# Reading a Binding Site Through Its Contacts

An arginine near the start of the target's chain is the most distinctive residue of this site. It brings a positive charge to a surface made largely of leucine, alanine and phenylalanine, and an aspartate sits close by. A binder here has to satisfy both charges and still cover the greasy ground around them.

The target is a thioredoxin-like fold domain-containing protein from a Chloroflexota bacterium, and the sequence shown may be one domain of it. The binder is a nanobody, which reaches its target mainly through three variable loops, CDR1, CDR2 and CDR3. Structures and outcomes alike are computed, not measured: each design is modelled in complex with the target and judged on that model.

Target sequence: MPLLRDADRQGLRQQLEKLTTPVKLVFFTQALDCEYCGLTKQVLEEITSLTDKVQLQEYNFQVDKQAVFDYKIARVPAIAVVRMESPKLLITGSEKPVERDYGIRYYGVPAGFEFAALISDIMDVSSGDSGLSAQTKSILKQLQEPLHLQVFSTPT

Starting nanobody: QVQLQESGGGLVQPGGSLRLSCAASGFTVDKVNMRWYRQAPGEEREFVAFIMGYFDLANYADSVKGRFTISRDNGKNTLYLQMNSLKPEDTAVYFCVADLGPDLESWGQGTQVTVSS

Here is the predicted structure of the unmutated complex.
Amino acid sequence: MPLLRDADRQGLRQQLEKLTTPVKLVFFTQALDCEYCGLTKQVLEEITSLTDKVQLQEYNFQVDKQAVFDYKIARVPAIAVVRMESPKLLITGSEKPVERDYGIRYYGVPAGFEFAALISDIMDVSSGDSGLSAQTKSILKQLQEPLHLQVFSTPT
Amino acid sequence: QVQLQESGGGLVQPGGSLRLSCAASGFTVDKVNMRWYRQAPGEEREFVAFIMGYFDLANYADSVKGRFTISRDNGKNTLYLQMNSLKPEDTAVYFCVADLGPDLESWGQGTQVTVSS
């Protein structure tokens, strides 16, 4: 069953049609002790179902230690938003894919404001906006369970 | 600009029901993570219920699970808390809370619920 209402899904599809350079959502998950990993995957899969310009790469946080280290992942569920670069000037004769990582990380389920922010980040990463990484490196929004904890944190 | 106004509180007997409303302006309730919190005298604020923005998925504190239901009416831009099987320990001021961004929460003024014989 889709998470988004039909009208929201249609609007999102129209936004994602404007993507130019492909974006990869690098998703970190684990089977145990991750209450929101399944829901986060559903959110990401709904996004990728609306366009072929957004790809989903899944890693296991406990098994794929090299990826955890390489993407500097602290906990799960986690999403890194990376740009899939053209293999022109950045390829030295290698056939390796080239990624550009602006430092955008999401922890937890990207719901509410974080969902809108994730879509905006995907659009900005695709376009290659040079100011993007400075603005979004510290996006750390999580839906924590149980939810009786952070609702009235003093911002300090 | 952003405003939250709770209503529907009052005095009710144990086992009774109340429906709290939270009228919102300055944002759309179905796009924002929304919460109910409560605070009894001399206690810290306590999480009651949560509903995700964009997604119609909700979660509840264990103490209210099965008795309370969070919902919203997008046409009226209003969040609700249906409270059934009320107990004296549910007596508190109930707050509507909107998560509008990083470290940016908007709180209503609260509505008093009193469960007493």

Both chains are numbered sequentially from their first residue, not by an antibody scheme. In the starting model, binder Asp30 forms a salt bridge with target Arg5, and binder Lys31 forms one with target Asp8. CDR2 covers the greasy patch, with Met52 and Leu57 on Leu39, and Tyr54 and Phe55 reaching Phe115. Each round mutates the reference, meaning the best design so far, and a variant replaces it only if it is predicted to be better.

## The Gly112 loop and Phe115

Problem: What consequence does Gly53Lys in CDR2, made together with Leu100Asn in CDR3, have for the binding of the binder to the target?

Solution: Binding is predicted to become much weaker, so the reference stays as it is. Gly53 shares a backbone-to-backbone hydrogen bond with target Gly112, while Leu100 only grazes Phe113. The variant gives no reliable model, so its contacts can't be read. Perhaps a long side chain has no room where glycine had none, but the two mutations can't be separated.

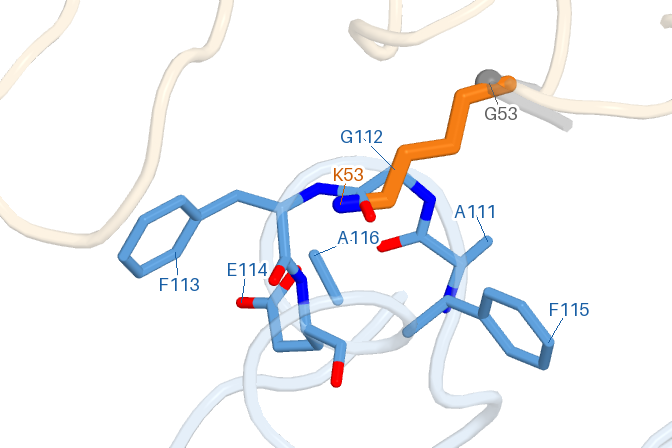
Gly53Lys, laid onto the earlier design's pose, with the old side chain in gray, the new one in orange and target residues Ala111 to Ala116 in blue. The close-ups each come from a single predicted structure, whose polar contacts are dashed; the description keeps to bonds found in a majority of the models.

Problem: Would you keep the Tyr54Trp variant, a single change in CDR2, or drop it?

Solution: Keep it; binding is predicted to improve by a large margin, and Trp54 joins the reference. Tyr54 lies against target Leu4, Gly112 and Phe115. Trp54 holds all three and adds Asp8 and Leu12, as the binder settles slightly differently. The likely reason is size: the larger aromatic ring system covers more of this mostly nonpolar patch.

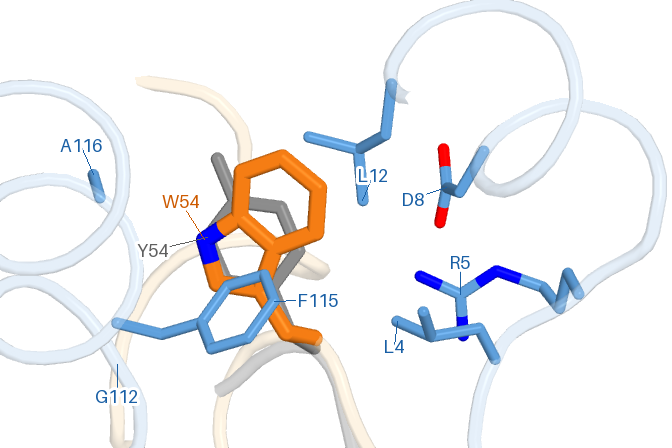
Tyr54Trp among target residues Leu4, Arg5, Asp8, Leu12, Gly112, Phe115 and Ala116.

## Around Leu39

Problem: How does pairing Leu57Phe in CDR2 with Pro102Val in CDR3 change affinity for the target?

Solution: It probably lowers it, by the model's estimate, and the reference is unchanged. Phe57 still rests on target Leu39, and Val102 makes only slight contact with Phe113. The losses are elsewhere: the Gly53 backbone bond to Gly112, the Asp56 salt bridge with Arg5, and Phe55's contact with Ala111. Phe55 now meets Pro2 and Glu46 instead. Losing the backbone bond may be part of the cost, though neither mutation can be singled out.

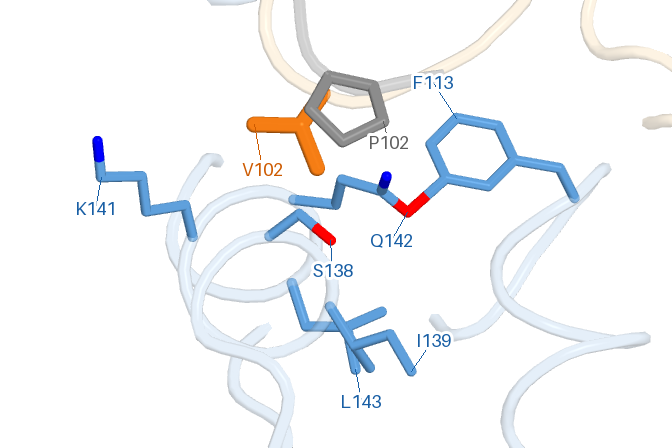
Pro102Val near target residues Phe113, Ser138, Ile139, Lys141, Gln142 and Leu143.

Problem: How do Lys31Arg in CDR1 and Phe50Tyr and Met52Arg in CDR2, made together, alter the way the binder recognises the target?

Solution: Recognition is predicted to worsen, and all three are dropped. Arg31 keeps the salt bridge with target Asp8 and stays near the like charge of Arg5. Tyr50 gains contact with His148. Arg52 still touches Leu39 and Ala111, as Met52 did, but a charged side chain probably suits those nonpolar neighbours less well. That is only one candidate among three mutations.

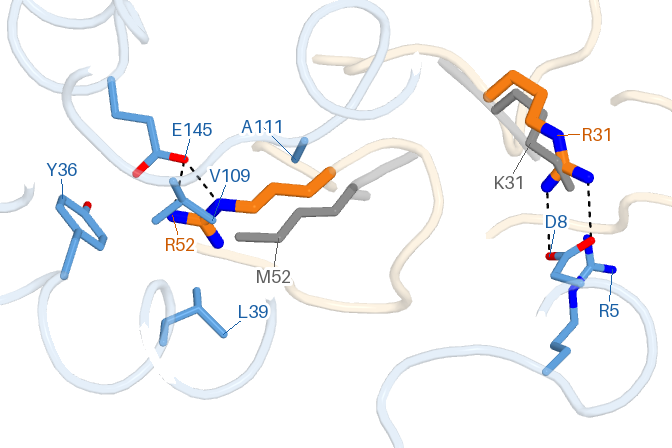
Met52Arg and Lys31Arg with target residues Arg5, Asp8, Tyr36, Leu39, Val109, Ala111 and Glu145.

## Position 54 and its neighbours

Problem: What consequence does Trp54Tyr, combined with Leu104Val in CDR3, have for the binding of the binder to the target?

Solution: Binding is predicted to become much weaker, and the reference stands. Tyr54 loses target Asp8 and Leu12. Position 104 has no steady contact before or after, and a new salt bridge between Asp103 and Lys141 doesn't rescue the design. Trp54Tyr alone would simply restore the starting nanobody, already predicted to be far weaker, so the smaller ring is a likely main cause.

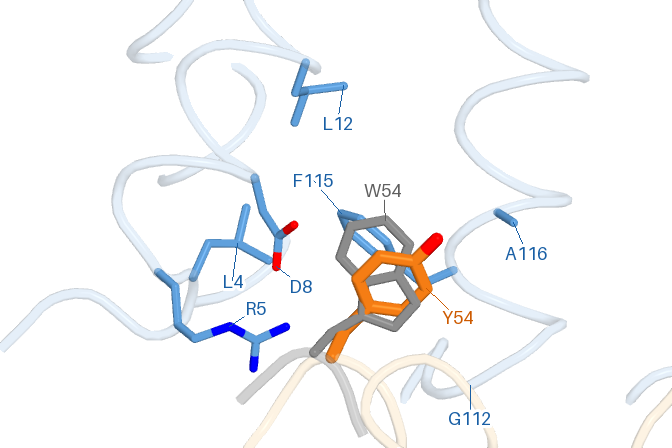
Trp54Tyr with target residues Leu4, Arg5, Asp8, Leu12, Gly112, Phe115 and Ala116.

Problem: Would you keep or drop a variant carrying three CDR2 mutations, Met52Phe, Trp54Tyr and Leu57Ala?

Solution: Drop it; binding is predicted to suffer badly. Phe52 reaches more of the target, adding Tyr36 and Val109 to Leu39 and Ala111, and Asn59 gains a hydrogen bond to Tyr36. Ala57 still meets Leu39. Tyr54, however, keeps only Gly112 and Phe115. The gains around position 52 apparently don't make up for the reduced cover at 54.

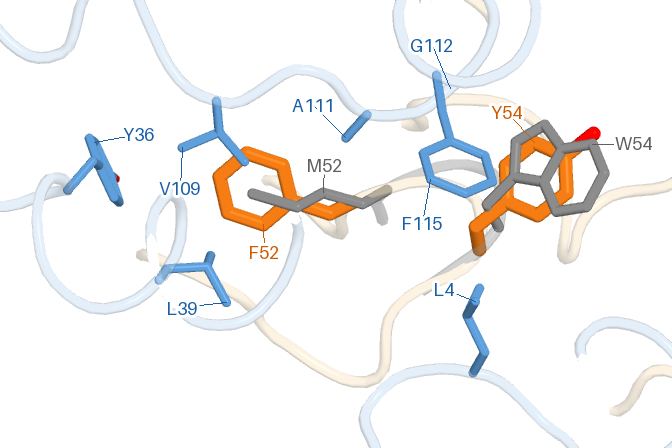
Trp54Tyr and Met52Phe with target residues Leu4, Tyr36, Leu39, Val109, Ala111, Gly112 and Phe115.

Problem: How do Thr28Ser and Val32Thr in CDR1, together with Trp54Tyr, change affinity for the target?

Solution: They probably lower it a great deal, on the model's evidence, and the reference is kept. Residue 28 has no steady contact either way, and Thr32 gives up Val32's light touch on Gly112. Tyr54 again misses Asp8 and Leu12, and Lys31 loses its salt bridge with Asp8. The smaller ring at 54 is again a plausible contributor.

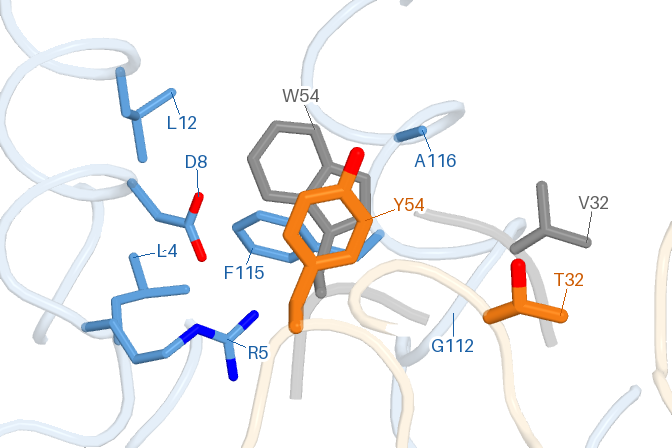
Trp54Tyr and Val32Thr with target residues Leu4, Arg5, Asp8, Leu12, Gly112, Phe115 and Ala116.

Problem: How does Trp54Tyr with Ala58Thr, both in CDR2, alter the way the binder recognises the target?

Solution: Recognition is predicted to worsen sharply, so neither is adopted. Ala58 has no steady target contact in the reference. The variant's placement is too uncertain to interpret, so its contacts cannot show what Thr58 adds to the loss of Trp54.

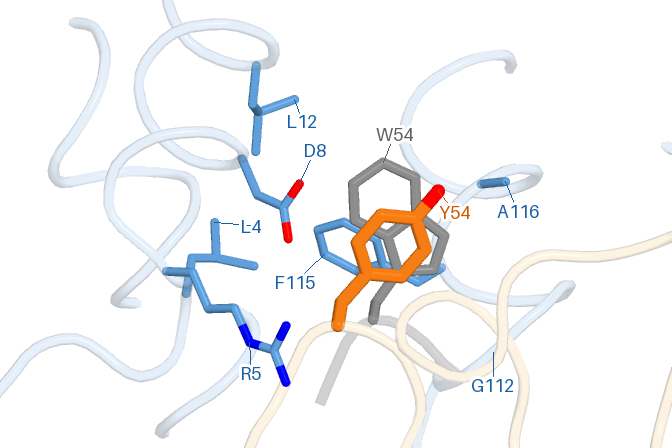
Trp54Tyr with target residues Leu4, Arg5, Asp8, Leu12, Gly112, Phe115 and Ala116.

Problem: What consequence does adding Asp30Ser in CDR1 to Trp54Tyr and Ala58Thr have for the binding of the binder to the target?

Solution: Binding is again predicted to be much weaker than the reference, which doesn't change. Asp30 has a mixed role there, bridging to target Arg5 while sitting near the like charge of Asp8. Serine carries no charge, so it could not form that salt bridge. No trustworthy pose emerges, though, and the share due to Asp30Ser stays unknown.

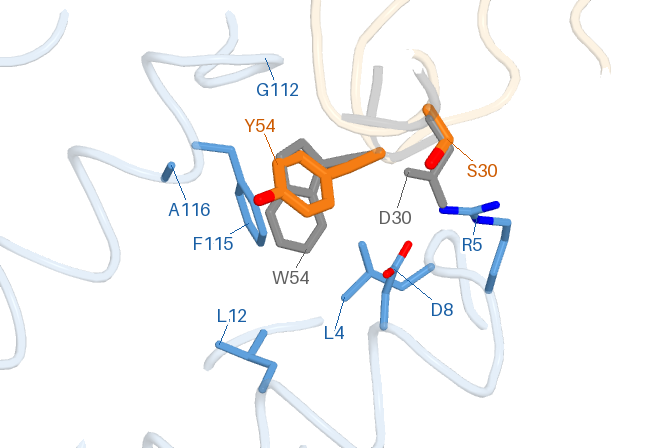
Trp54Tyr and Asp30Ser with target residues Leu4, Arg5, Asp8, Leu12, Gly112, Phe115 and Ala116.

Problem: Would you keep or drop the variant with Met52Ala, Trp54Tyr and, in CDR3, Leu100Pro?

Solution: Drop it; the predicted loss of binding is large. Met52 covers Leu39 and Ala111 in the reference, and alanine is probably too small to do the same. The model can't settle on a placement, so this remains a guess, and the three effects can't be divided.

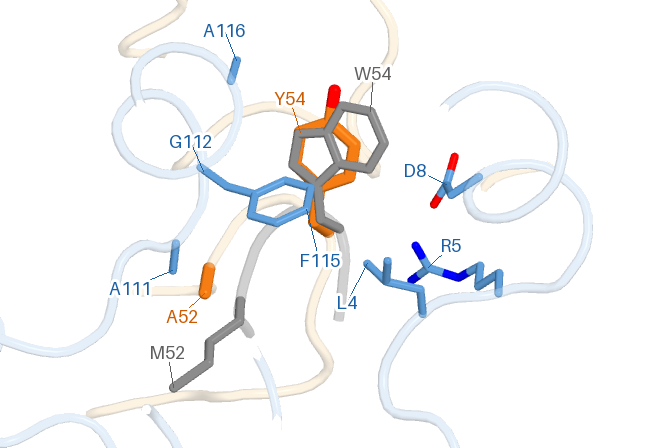
Trp54Tyr and Met52Ala with target residues Leu4, Arg5, Asp8, Ala111, Gly112, Phe115 and Ala116.

Problem: How do Trp54Tyr, Leu57Ala and Leu100Pro together change affinity for the target?

Solution: They probably lower it strongly, according to the prediction, and the reference holds. Tyr54 retains only Gly112 and Phe115, Ala57 loses Leu39, and Pro100 brushes Phe113 much as Leu100 did. Lys31 also loses its salt bridge with Asp8, while Asn59 gains a hydrogen bond to Tyr36. Less nonpolar cover at 54 and 57 is a reasonable, unproven explanation.

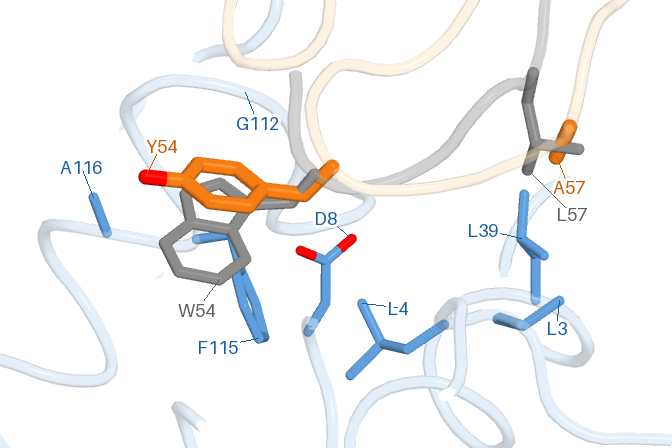
Trp54Tyr and Leu57Ala with target residues Leu3, Leu4, Asp8, Leu39, Gly112, Phe115 and Ala116.

## The outer side of CDR2

Problem: How does Leu57Val, with Asp103Met in CDR3, alter the way the binder recognises the target?

Solution: Recognition is predicted to improve, and both mutations enter the reference. Val57 rests on target Leu39 just as Leu57 did, and residue 103 has no steady contact before or after. The binder's position changes somewhat, but the listed contacts don't explain the gain or say which mutation brings it.

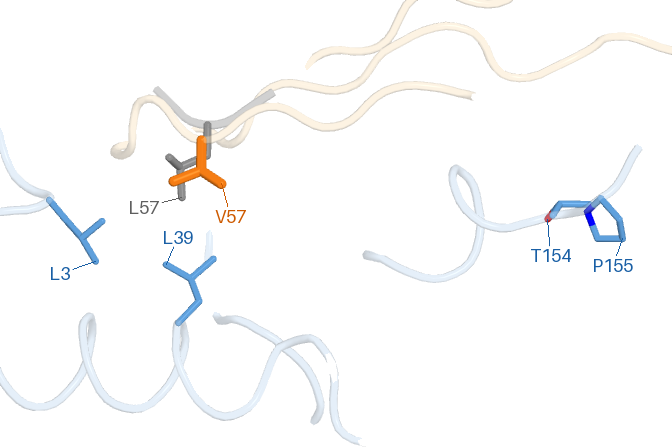
Leu57Val with target residues Leu3, Leu39, Thr154 and Pro155.

Problem: What consequence does Phe55Leu in CDR2 have for the binding of the binder to the target?

Solution: None to speak of; predicted binding is about the same, and the reference keeps Phe55. Leu55 still meets target Leu3, Val43 and Ala111 but gives up Leu4 and Phe115. Trp54's side chain also loses a hydrogen bond to the backbone of Gly112. Leucine is smaller but still nonpolar, which may be enough here.

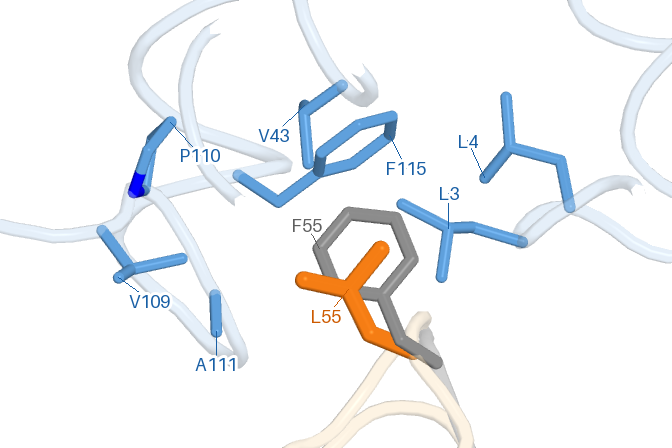
Phe55Leu with target residues Leu3, Leu4, Val43, Val109, Pro110, Ala111 and Phe115.

## The Arg5 and Asp8 corner

Problem: Would you keep or drop the variant with Asp30Trp and Lys31Tyr in CDR1 and Gly101Ala in CDR3?

Solution: Keep it; binding is predicted to improve, and all three join the reference. Trp30 stays against target Arg5 and hydrogen-bonds to Asp8. Tyr31 hydrogen-bonds to both and also lies against Asp8. Ala101 touches Phe113 as lightly as Gly101 did. The salt bridges from residues 30, 31 and 56 are gone, but so are the like charges that faced Asp8 and Arg5. Removing that repulsion may help, though the trio was tested only together.

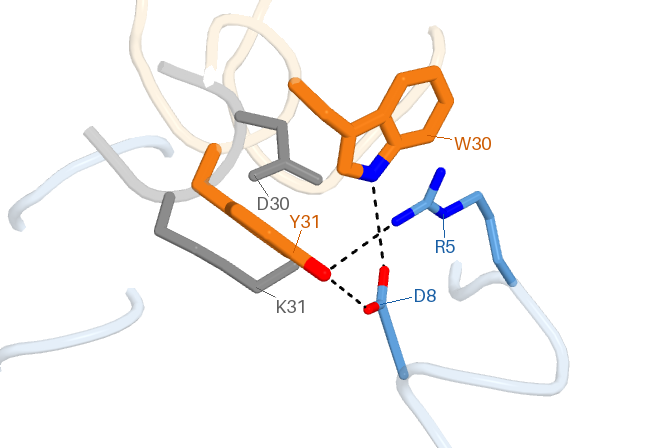
Lys31Tyr and Asp30Trp beside target residues Arg5 and Asp8.

## Ala111 and the far edge

Problem: How does Phe55Leu, now joined by Asp99Glu in CDR3, change affinity for the target?

Solution: It probably leaves it about unchanged, as modelled, and the reference stays put. Leu55 keeps Val43 and Ala111 but loses Leu3, Leu4 and Phe115, and Trp54 again loses its bond to the Gly112 backbone. In return, Glu99 rests more firmly on Phe113, and the backbone of Asp56 bonds to that of Leu3. These gains and losses may roughly cancel.

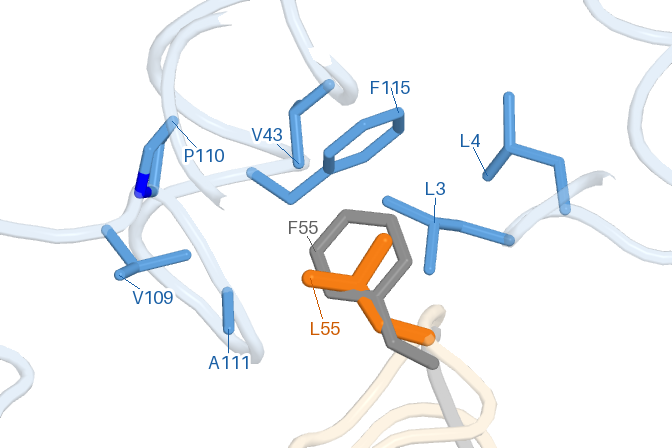
Phe55Leu with target residues Leu3, Leu4, Val43, Val109, Pro110, Ala111 and Phe115.

Problem: How does Arg35Leu, in CDR1, alter the way the binder recognises the target?

Solution: Recognition is predicted to be about unchanged, so Arg35 remains. Arg35 has no steady contact, whereas Leu35 meets target Val151, a sensible nonpolar pairing. Pro102 also gains Gln144 as the pose adjusts. The contacts don't show why these additions bring no predicted benefit.

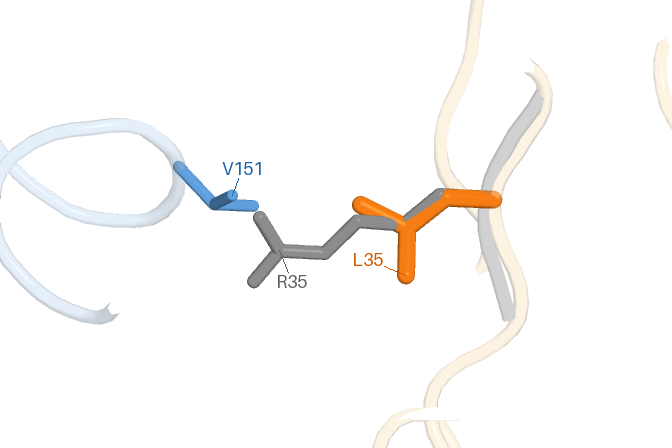
Arg35Leu near target residue Val151, with the old binder laid onto the new pose.

## CDR1 and CDR2 together

Problem: What consequence do Trp30Asp, Arg35Gln and Gly53Tyr together have for the binding of the binder to the target?

Solution: Binding is predicted to become much weaker, and the reference is retained. The mutations put at stake Trp30's contacts with Arg5 and Asp8 and the Gly53 backbone bond to Gly112. No dependable complex is predicted, so their fate is unclear. A bulky side chain at 53 may again be hard to fit, but three changes are mixed here.

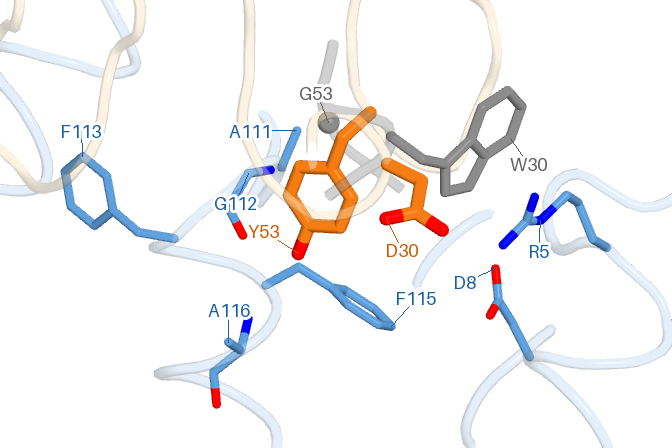
Gly53Tyr and Trp30Asp, laid onto the earlier design's pose, with target residues Arg5, Asp8, Ala111, Gly112, Phe113, Phe115 and Ala116.

Problem: Would you keep or drop the variant with Trp30Asp, Trp54Tyr and Ala101Gly?

Solution: Drop it; binding is predicted to suffer. Asp30 regains a salt bridge with target Arg5 but loses the hydrogen bond to Asp8. Tyr54 recovers Leu4 yet loses Asp8, Leu12 and the bond to the Gly112 backbone. Gly101 still only skims Phe113. The smaller ring at 54 probably contributes, though this round doesn't isolate it.

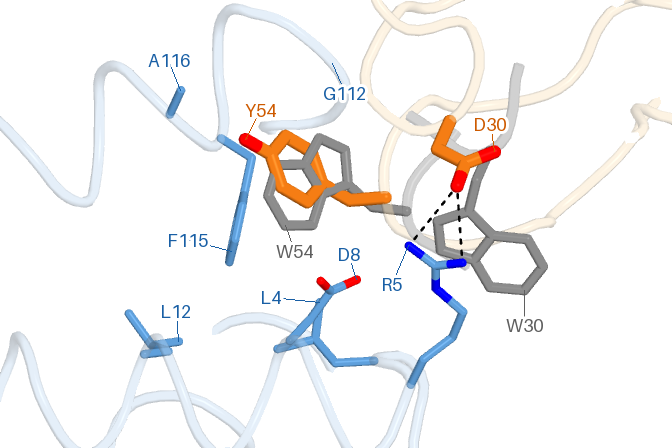
Trp54Tyr and Trp30Asp with target residues Leu4, Arg5, Asp8, Leu12, Gly112, Phe115 and Ala116.

## The finished interface

The best design overall is therefore the reference that gained Trp30, Tyr31 and Ala101, on top of Trp54, Val57 and Met103. It is predicted to bind far better than the starting nanobody.

Final nanobody: QVQLQESGGGLVQPGGSLRLSCAASGFTVWYVNMRWYRQAPGEEREFVAFIMGWFDVANYADSVKGRFTISRDNGKNTLYLQMNSLKPEDTAVYFCVADLAPMLESWGQGTQVTVSS

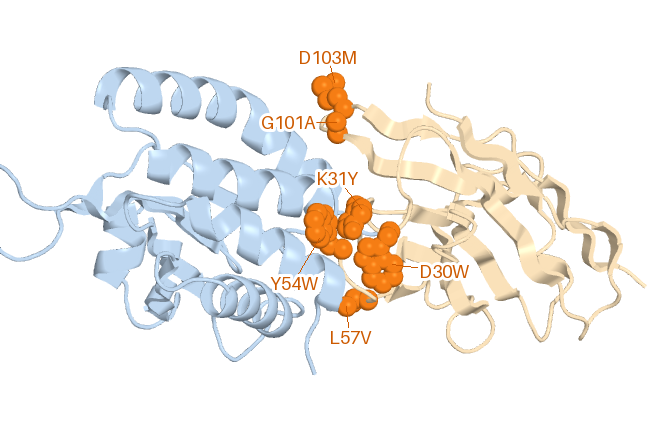
The whole final complex, with the target in pale blue, the binder in pale orange and the side chains that differ from the start as orange spheres.

## What this target wants from a binder

The predictions favor a broad aromatic side chain at position 54, over Leu12, Gly112 and Phe115. Tryptophan there is the best-supported choice, since it was tested alone, and every variant that returned to tyrosine fared worse. Next to it, they favor leaving Gly53 small, with its backbone bonded to Gly112. Lysine and tyrosine both failed there, though always with partners.

Around Leu39 and Ala111, nonpolar side chains fit best. Phenylalanine and leucine are about equal at 55. Valine at 57 came with a gain it shares with Met103. Met52 outlasted arginine, phenylalanine and alanine, all tried only in combinations. Asn33, never mutated, bonds through its side chain to the Gly112 backbone and is worth keeping.

At Arg5 and Asp8, the predictions favor uncharged aromatics that can also hydrogen-bond, such as Trp30 and Tyr31, over a set of charges that attract one residue and repel the other. That lesson rests on mutations made together, so it is more tentative than the one at 54. What to avoid, then, is bulk at 53, a smaller ring at 54 and, more cautiously, charge facing Leu39.